Designing a minibinder against a Treponema UPF0102 protein

The binding site on HMPREF1222_00687, a UPF0102 protein from Treponema, poses a problem of mixed chemistry. Hydrophobic side chains from its strands and loops share the surface with glutamates, asparagines and backbone groups that normally bond to water. A binder has to cover the oily parts without stranding the polar ones.

The target sequence is: MTEERLGPAGEAFAAKWLERNGYSVIARNWRTRTGEIDIIAEKNETLIFFEVKTLPHTAFTDLDIIVGNRKQERICKTAKYFLLTHRKYNKMHIRFDVLVLPFDPRTTEEAEPVHLENAFEDYI

The starting design, a helical minibinder of 94 residues, is: MSKEELREKLKNPKYRRYYIRQITEKSKYFKALAKQYPGAEELLKANRKLLKEVKEIKKDFPDDKEVRDAEKELKEIEKILEKKAKKDAKEAAQ

A model of the two together, with the target as the first chain:
Amino acid sequence: MTEERLGPAGEAFAAKWLERNGYSVIARNWRTRTGEIDIIAEKNETLIFFEVKTLPHTAFTDLDIIVGNRKQERICKTAKYFLLTHRKYNKMHIRFDVLVLPFDPRTTEEAEPVHLENAFEDYI
Amino acid sequence: MSKEELREKLKNPKYRRYYIRQITEKSKYFKALAKQYPGAEELLKANRKLLKEVKEIKKDFPDDKEVRDAEKELKEIEKILEKKAKKDAKEAAQ
Repeated sequence: MTEERLGPAGEAFAAKWLERNGYSVIARNWRTRTGEIDIIAEKNETLIFFEVKTLPHTAFTDLDIIVGNRKQERICKTAKYFLLTHRKYNKMHIRFDVLVLPFDPRTTEEAEPVHLENAFEDYI
Repeated sequence: MSKEELREKLKNPKYRRYYIRQITEKSKYFKALAKQYPGAEELLKANRKLLKEVKEIKKDFPDDKEVRDAEKELKEIEKILEKKAKKDAKEAAQ
């Protein structure tokens, strides 16, 4: 029986990967009443809000990598609250990315996430 | 969602743009996966299903630039996936 859940393991793997790849991780599991953001990170004057998707089972044919419309809206609203409460980032470019782990991060040490830069933007 | 419900929602240009974007992002994901992993044949099949869906939407909205642009992009990605699938098959045979 595995005690560590897949989601938290995927987020932890993603955070480490981001740091190795030059990102400064600012926050993990940043939560408000409107939603949550898995990872908030900074690189090259860009503030990036990451959604992490861990899909270890036959992920190549799984079309669940796209963040649904309702979740995109919640993420964007939550990011606005982050900016309101962290004004030092107001001058940065804002980006929303997805990191996909098509492997089990609990048993795989050296696999590479699939990084979808600028995966969505404020629809409205 | 039923096909009828989808057709009705697609009449709204904002919803249509959103829906088409979801398709193109899935196609881009297939390209990114194929770059890193073998198995492009499955991705090619999935991309062709998406392209078929875009072509059906184009029948209802033939002058929509975003729909036409999406079709072009999915065709470009299809070619990339076709080339990779051939390479994957050749390497597997060795």

All structures and binding verdicts here are predictions from a modeled interface, not measurements. Each variant makes one change to the incumbent, the best design so far, and is compared with it.

1. Binder Y29, on helix 2, lies against the target's I65, V100, V114 and L116. Is the Y29->P variant predicted to be a stronger or weaker binder than the starting design? Weaker, so the start remains the incumbent. The variant has no reliable bound pose. Proline removes the aromatic ring and cannot donate the backbone hydrogen bond a helix needs, so both packing and helix shape probably suffer.

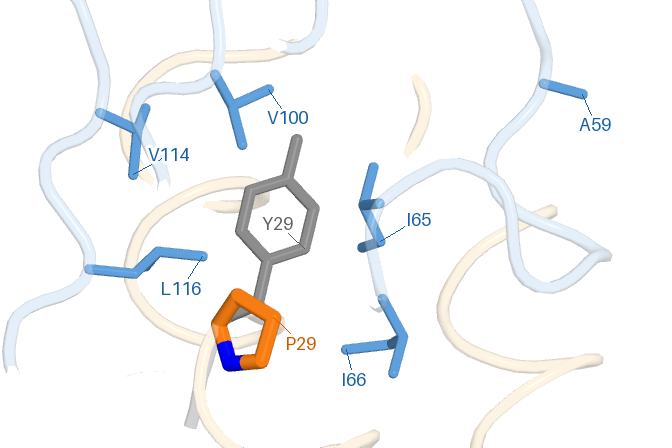
Y29->P near target I65, V100, V114 and L116, with the old side chain in gray, the new one in orange and target residues in blue. Each close-up shows one of several predicted models, with close polar atoms joined by dashes; the description keeps to bonds found in a majority of the models.

2. Binder A32, about a turn further along helix 2, only grazes the target's V114 and L116. Is the A32->G variant predicted to be the better binder here? Yes, and it becomes the incumbent. G32 just brushes target V114, and binder Y29 stops packing against target L116. The contacts do not explain the gain, though losing a methyl group may let the helix settle differently.

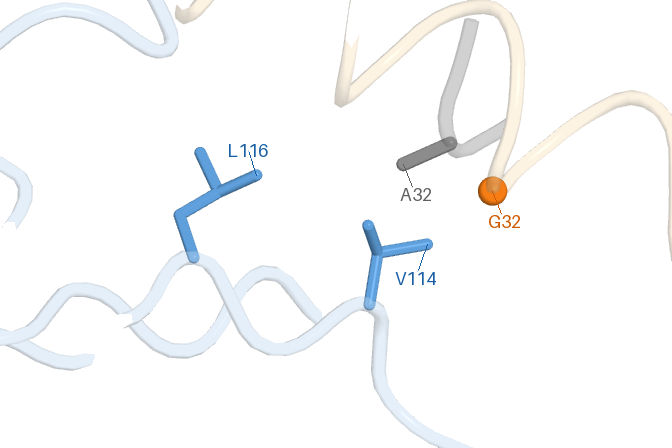
A32->G beside target V114 and L116.

3. Binder R17, on helix 2, forms a salt bridge with target E121 and rests against target Y123. Is the R17->M variant predicted to be affinity-enhancing, affinity-reducing or neutral? Strongly affinity-reducing. Its placement on the target is uncertain. Methionine is long and flexible like arginine but has no charge, which points to the lost salt bridge as the likely cost.

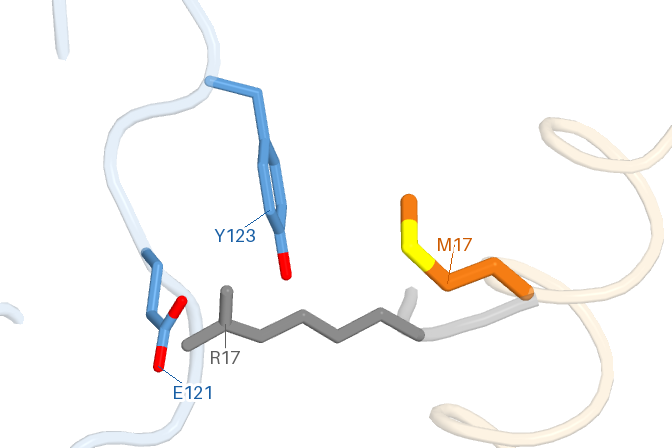
R17->M with target E121 and Y123.

4. On helix 3, binder E42 touches T61 in a helix of the target. Should we expect the E42->Q variant to bind more strongly or more weakly than the incumbent? Far more weakly. No dependable pose emerges. Glutamine is nearly the same shape as glutamate, so the charge may matter, but E42 has no salt bridge to the target and its contacts leave the large drop unexplained.

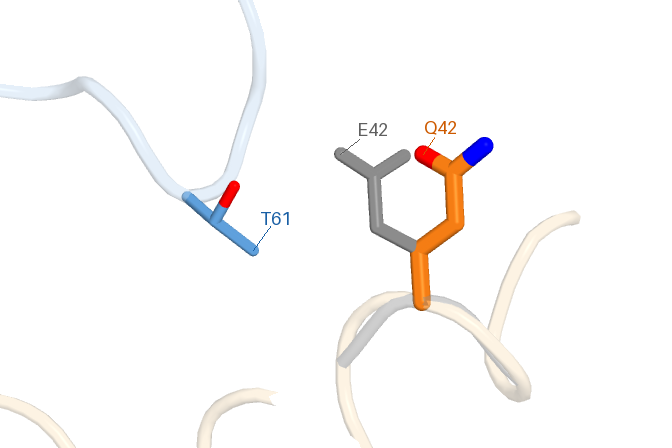
E42->Q near target T61, with the variant laid onto the earlier design's pose.

5. The R17->Y change puts an aromatic ring in place of the binder arginine that pairs with target E121 and leans on target Y123. Is this variant predicted to be the better binder? No, it is predicted to be worse, and its position on the target is unresolved. A ring might offer some packing against Y123, but tyrosine, like methionine, has no positive charge to offer the glutamate.

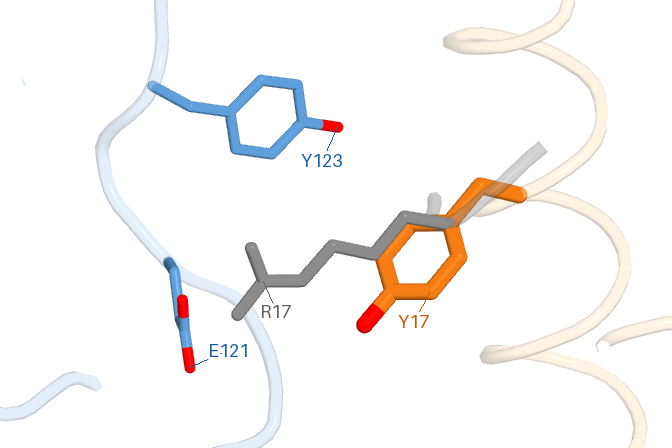
R17->Y alongside target E121 and Y123.

6. Binder Y18, on helix 2, hydrogen-bonds to the backbone of target N69 and packs against that residue and target Q72. Does the prediction class Y18->F as affinity-enhancing, affinity-reducing or neutral? Neutral, so the incumbent stays. F18 keeps only the packing with N69. Elsewhere, binder K26 gains contact with target L63 as binder Y29 loses it, and binder E42 reaches target F60. Either the hydroxyl's hydrogen bond is worth little, or these shifts make up for it.

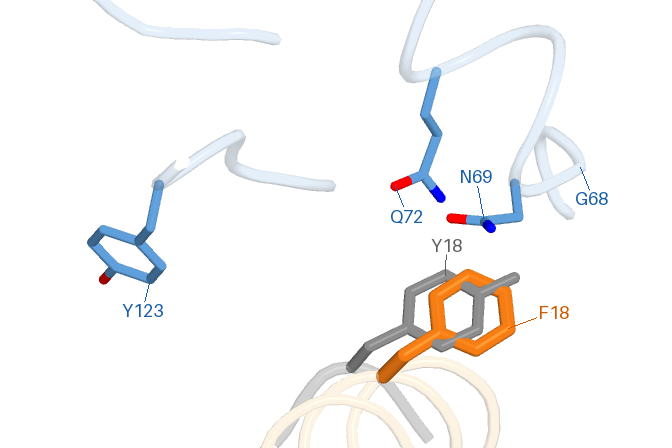
Y18->F with target G68, N69, Q72 and Y123.

7. Binder R21, also on helix 2, lies against target E121, forms a salt bridge with it and hydrogen-bonds to the backbone of target N118. Is the R21->M variant computed to be a stronger or weaker binder than the incumbent? Weaker, with no well-defined bound arrangement. Methionine can stand in for the hydrocarbon stem of arginine, but the charged, hydrogen-bonding tip is probably what this target loop needs.

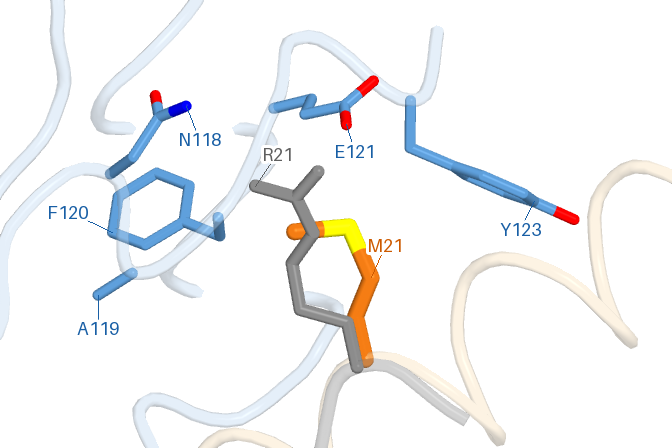
R21->M beside target N118, A119, F120, E121 and Y123.

8. In the incumbent, binder Y29 sits among the target's L63, I65, V100 and V114. Is the Y29->K variant predicted to bind better? No, far worse, and it cannot be placed on the target with confidence. Lysine would bring a charge into a hydrophobic patch, where it would likely have to shed water with no acidic partner to compensate.

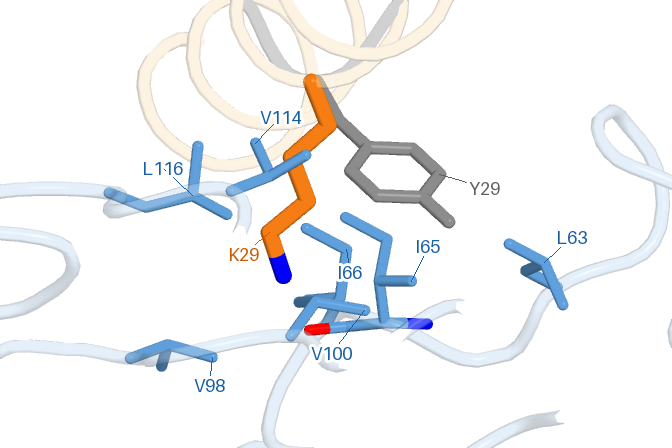
Y29->K among target L63, I65, V100, V114 and L116, with the variant laid onto the earlier design's pose.

9. The E42->F change places a large hydrophobic ring where the binder's helix 3 glutamate meets target T61. Is it expected to enhance affinity, reduce it or leave it alone? To reduce it sharply. The modeled complex is too uncertain to read contacts from. Glutamine and phenylalanine have little in common except that both remove the negative charge, which may serve the binder's own fold or its orientation.

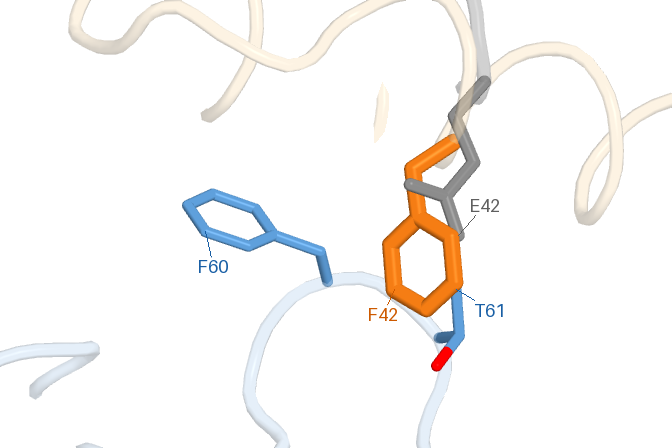
E42->F next to target F60 and T61.

10. Binder K28, on helix 2, makes only glancing contact with target L116. Is the K28->S variant predicted to be stronger or weaker than the incumbent? Much weaker, and without a trustworthy pose. So light a contact cannot account for the loss. Serine favors helices less than lysine does, so the damage may lie within the binder.

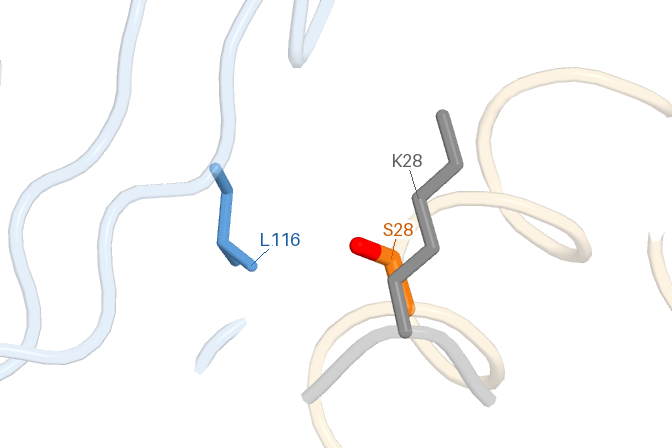
K28->S near target L116.

11. The Y29->I change offers a branched aliphatic side chain to target L63, I65, V100 and V114, the residues around the binder's tyrosine. Is this variant predicted to be the better binder? No, worse, and its binding geometry is unsettled. Hydrophobicity alone appears insufficient here: isoleucine is shorter than tyrosine and probably cannot cover the same surface as a flat ring.

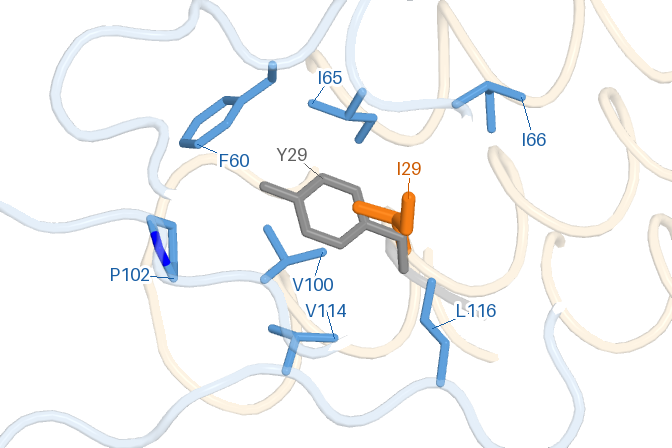
Y29->I with target I65, V100, P102, V114 and L116.

12. Binder Q22, on helix 2, rests on I66 in a target loop. Is the Q22->R variant modeled as affinity-enhancing, affinity-reducing or neutral? Affinity-reducing, by a wide margin. With no convincing pose to inspect, one plausible reading is that a longer, charged side chain fits poorly against the isoleucine. It would also add positive charge to a helix face that already carries binder R21 and K26.

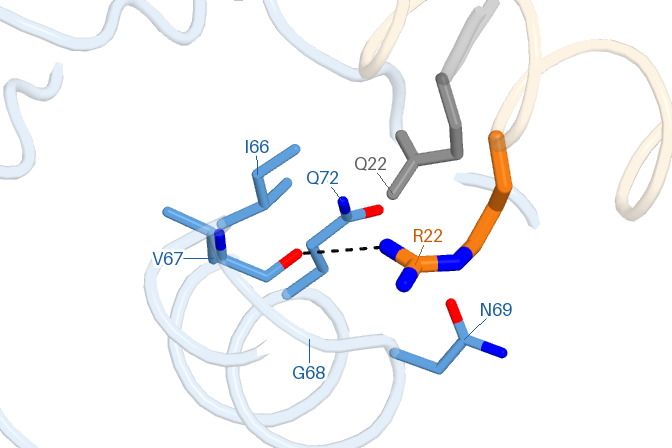
Q22->R beside target I66, V67, G68, N69 and Q72.

13. The Y29->F change removes the hydroxyl from the binder ring that contacts target L63, I65, V100 and V114. Is the variant predicted to be a stronger or weaker binder than the incumbent? Far stronger, and it takes over, carrying G32 with it. F29 keeps the same partners, while binder K26 gains contact with target I65 and binder L43 loses target F60. The hydroxyl was probably costly to bury among hydrocarbons. Unlike proline, lysine or isoleucine, phenylalanine sheds it while preserving the aromatic ring.

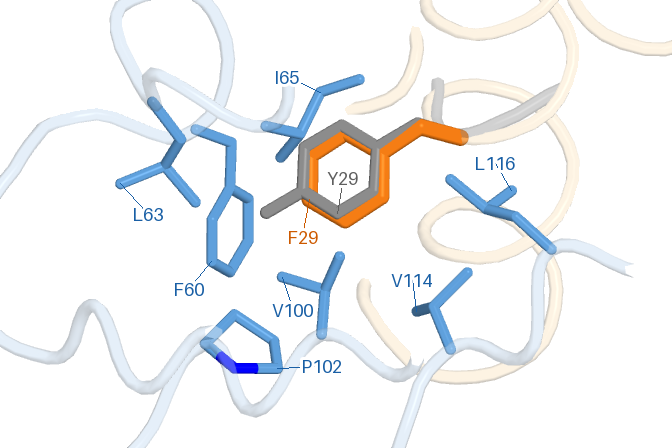
Y29->F among target L63, I65, V100, V114 and L116.

14. Binder K28 still only skims target L116 in the new incumbent. Is the K28->R variant, which keeps the positive charge, predicted to bind better? No, worse. R28 touches L116 just as lightly, while binder Q22 gains a hydrogen bond to the backbone of target V67 and binder K26 loses its packing with target I66. Charge alone evidently does not explain the preference for lysine, and since arginine suits helices well, neither does helix stability. The effect may be indirect.

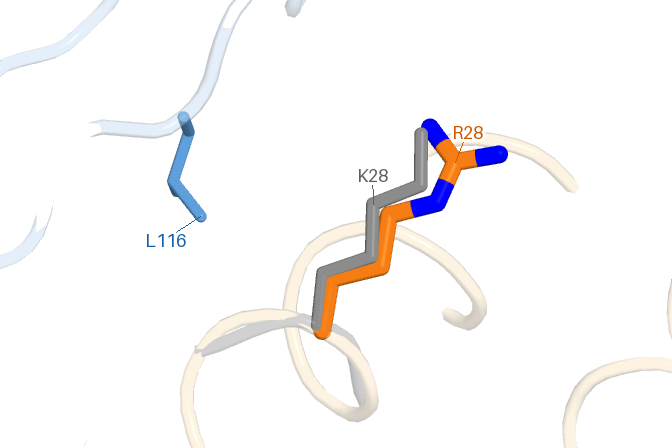
K28->R near target L116.

15. Binder Y37, in the loop after helix 2, lies against target F60. Is the predicted effect of Y37->E affinity-enhancing, affinity-reducing or neutral? Heavily affinity-reducing. E37 makes no lasting contact with the target. Binder F30 also loses target T61, and binder L33 loses target V114. A carboxylate is a poor partner for a phenyl ring, and giving up this contact seems to loosen the neighboring packing.

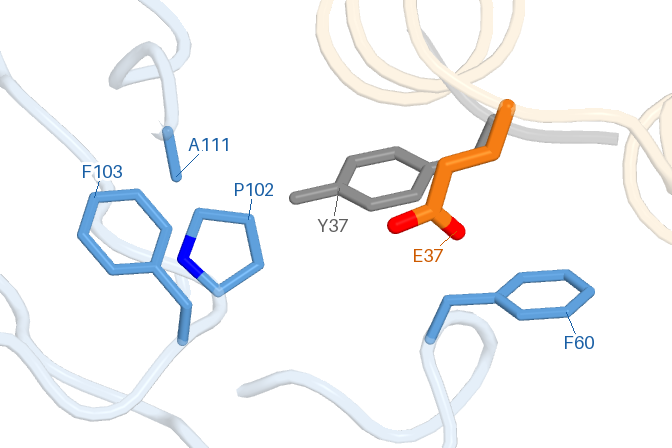
Y37->E with target F60, P102, F103 and A111.

16. At the end of helix 2, binder Q36 packs against target E112 and hydrogen-bonds to its backbone. Is the Q36->K variant expected to be stronger or weaker than the incumbent? Far weaker, with no clear docking position. Lysine beside a glutamate looks attractive on paper, but the existing hydrogen bond is to the main chain, and it probably depends on the reach and geometry of glutamine's amide.

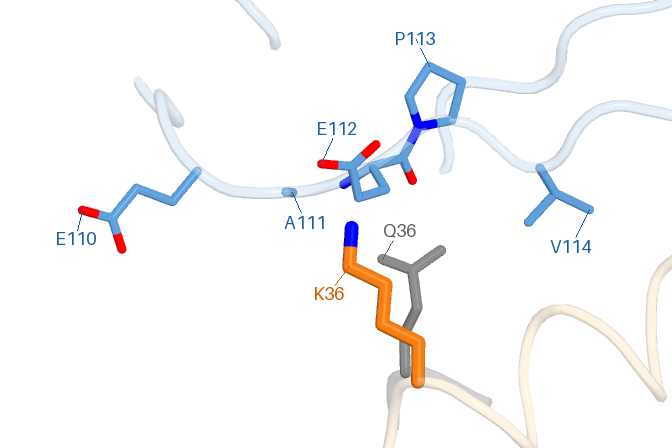
Q36->K near target A111, E112, P113 and V114, with the variant laid onto the earlier design's pose.

17. Binder E25, in the middle of helix 2, touches target A119. Is the E25->V variant predicted to be the better binder here? Yes, and V25 joins F29 and G32 in the incumbent. Valine keeps the contact with A119 and adds one with target I66, although binder L33 loses target V114. Both of valine's partners are nonpolar, so a compact hydrocarbon likely suits the space between them better than a carboxylate does.

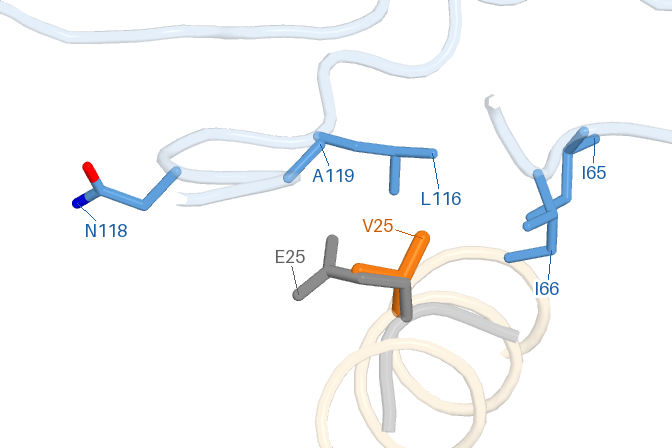
E25->V with target I65, I66, L116, N118 and A119.

18. The Y37->I change puts an aliphatic side chain where the binder's loop tyrosine meets target F60. Is it predicted to enhance affinity, reduce it or be neutral? To reduce it, so Y37 stays. I37 still reaches F60, but binder F30 loses target T61. Isoleucine preserves a contact that glutamate could not, yet a broad aromatic ring appears to support this edge of the interface better than either.

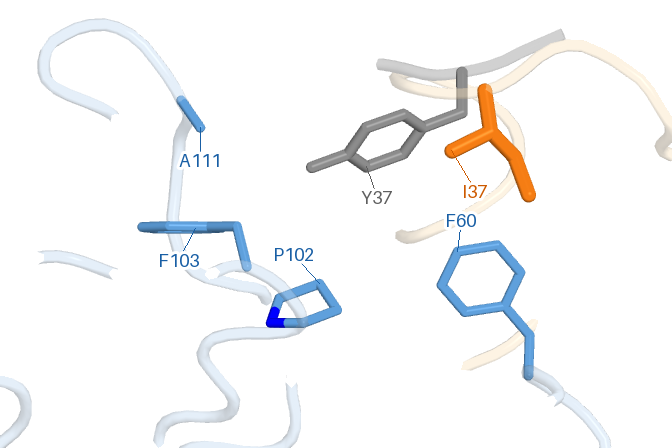
Y37->I beside target F60, P102, F103 and A111.

The best design overall combines E25->V, Y29->F and A32->G. It has a confidently modeled interface and is predicted to bind far better than the start.

Its sequence is: MSKEELREKLKNPKYRRYYIRQITVKSKFFKGLAKQYPGAEELLKANRKLLKEVKEIKKDFPDDKEVRDAEKELKEIEKILEKKAKKDAKEAAQ

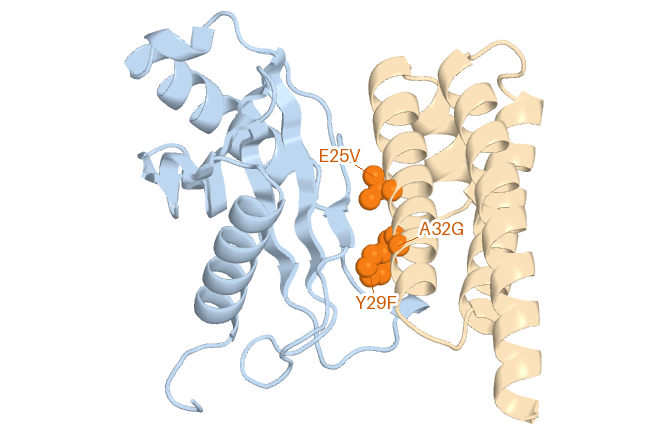
The whole final complex, with the target in pale blue, the binder in pale orange and the side chains that differ from the start as orange spheres.

The predictions favor a binder that lays one helix across this site and matches its chemistry stretch by stretch. At the center, they favor an aromatic ring with no polar tip: binder F29 against target L63, I65, V100, V114 and L116. Nearby, a small hydrophobic side chain at binder position 25 spans target I66 and A119, and glycine is preferred to alanine at position 32. Binder Q22 and K26 also cover target I66, while binder F30, L33 and A46, none of them varied, extend the packing toward target F60, T61 and P102.

At one end of the helix, the predictions favor arginines at binder positions 17 and 21, both paired with target E121, with R21 also bonding to the backbone of target N118. Binder position 18 accepts either tyrosine or phenylalanine. Binder E66 brings a like charge close to target E121, a possible liability that no variant tests. At the other end, the favored side chains are glutamine at binder position 36, for the backbone of target E112, and tyrosine at 37, for target F60.

The changes to avoid, by these predictions, are those that put new charge against the hydrophobic surface, remove either arginine, trade the amide at binder position 36 for lysine, or replace the aromatic rings at 29 and 37 with nonaromatic side chains. Binder K28 and E42 are also best kept: neither is a main contact in the final complex, yet every replacement tried lowers predicted binding.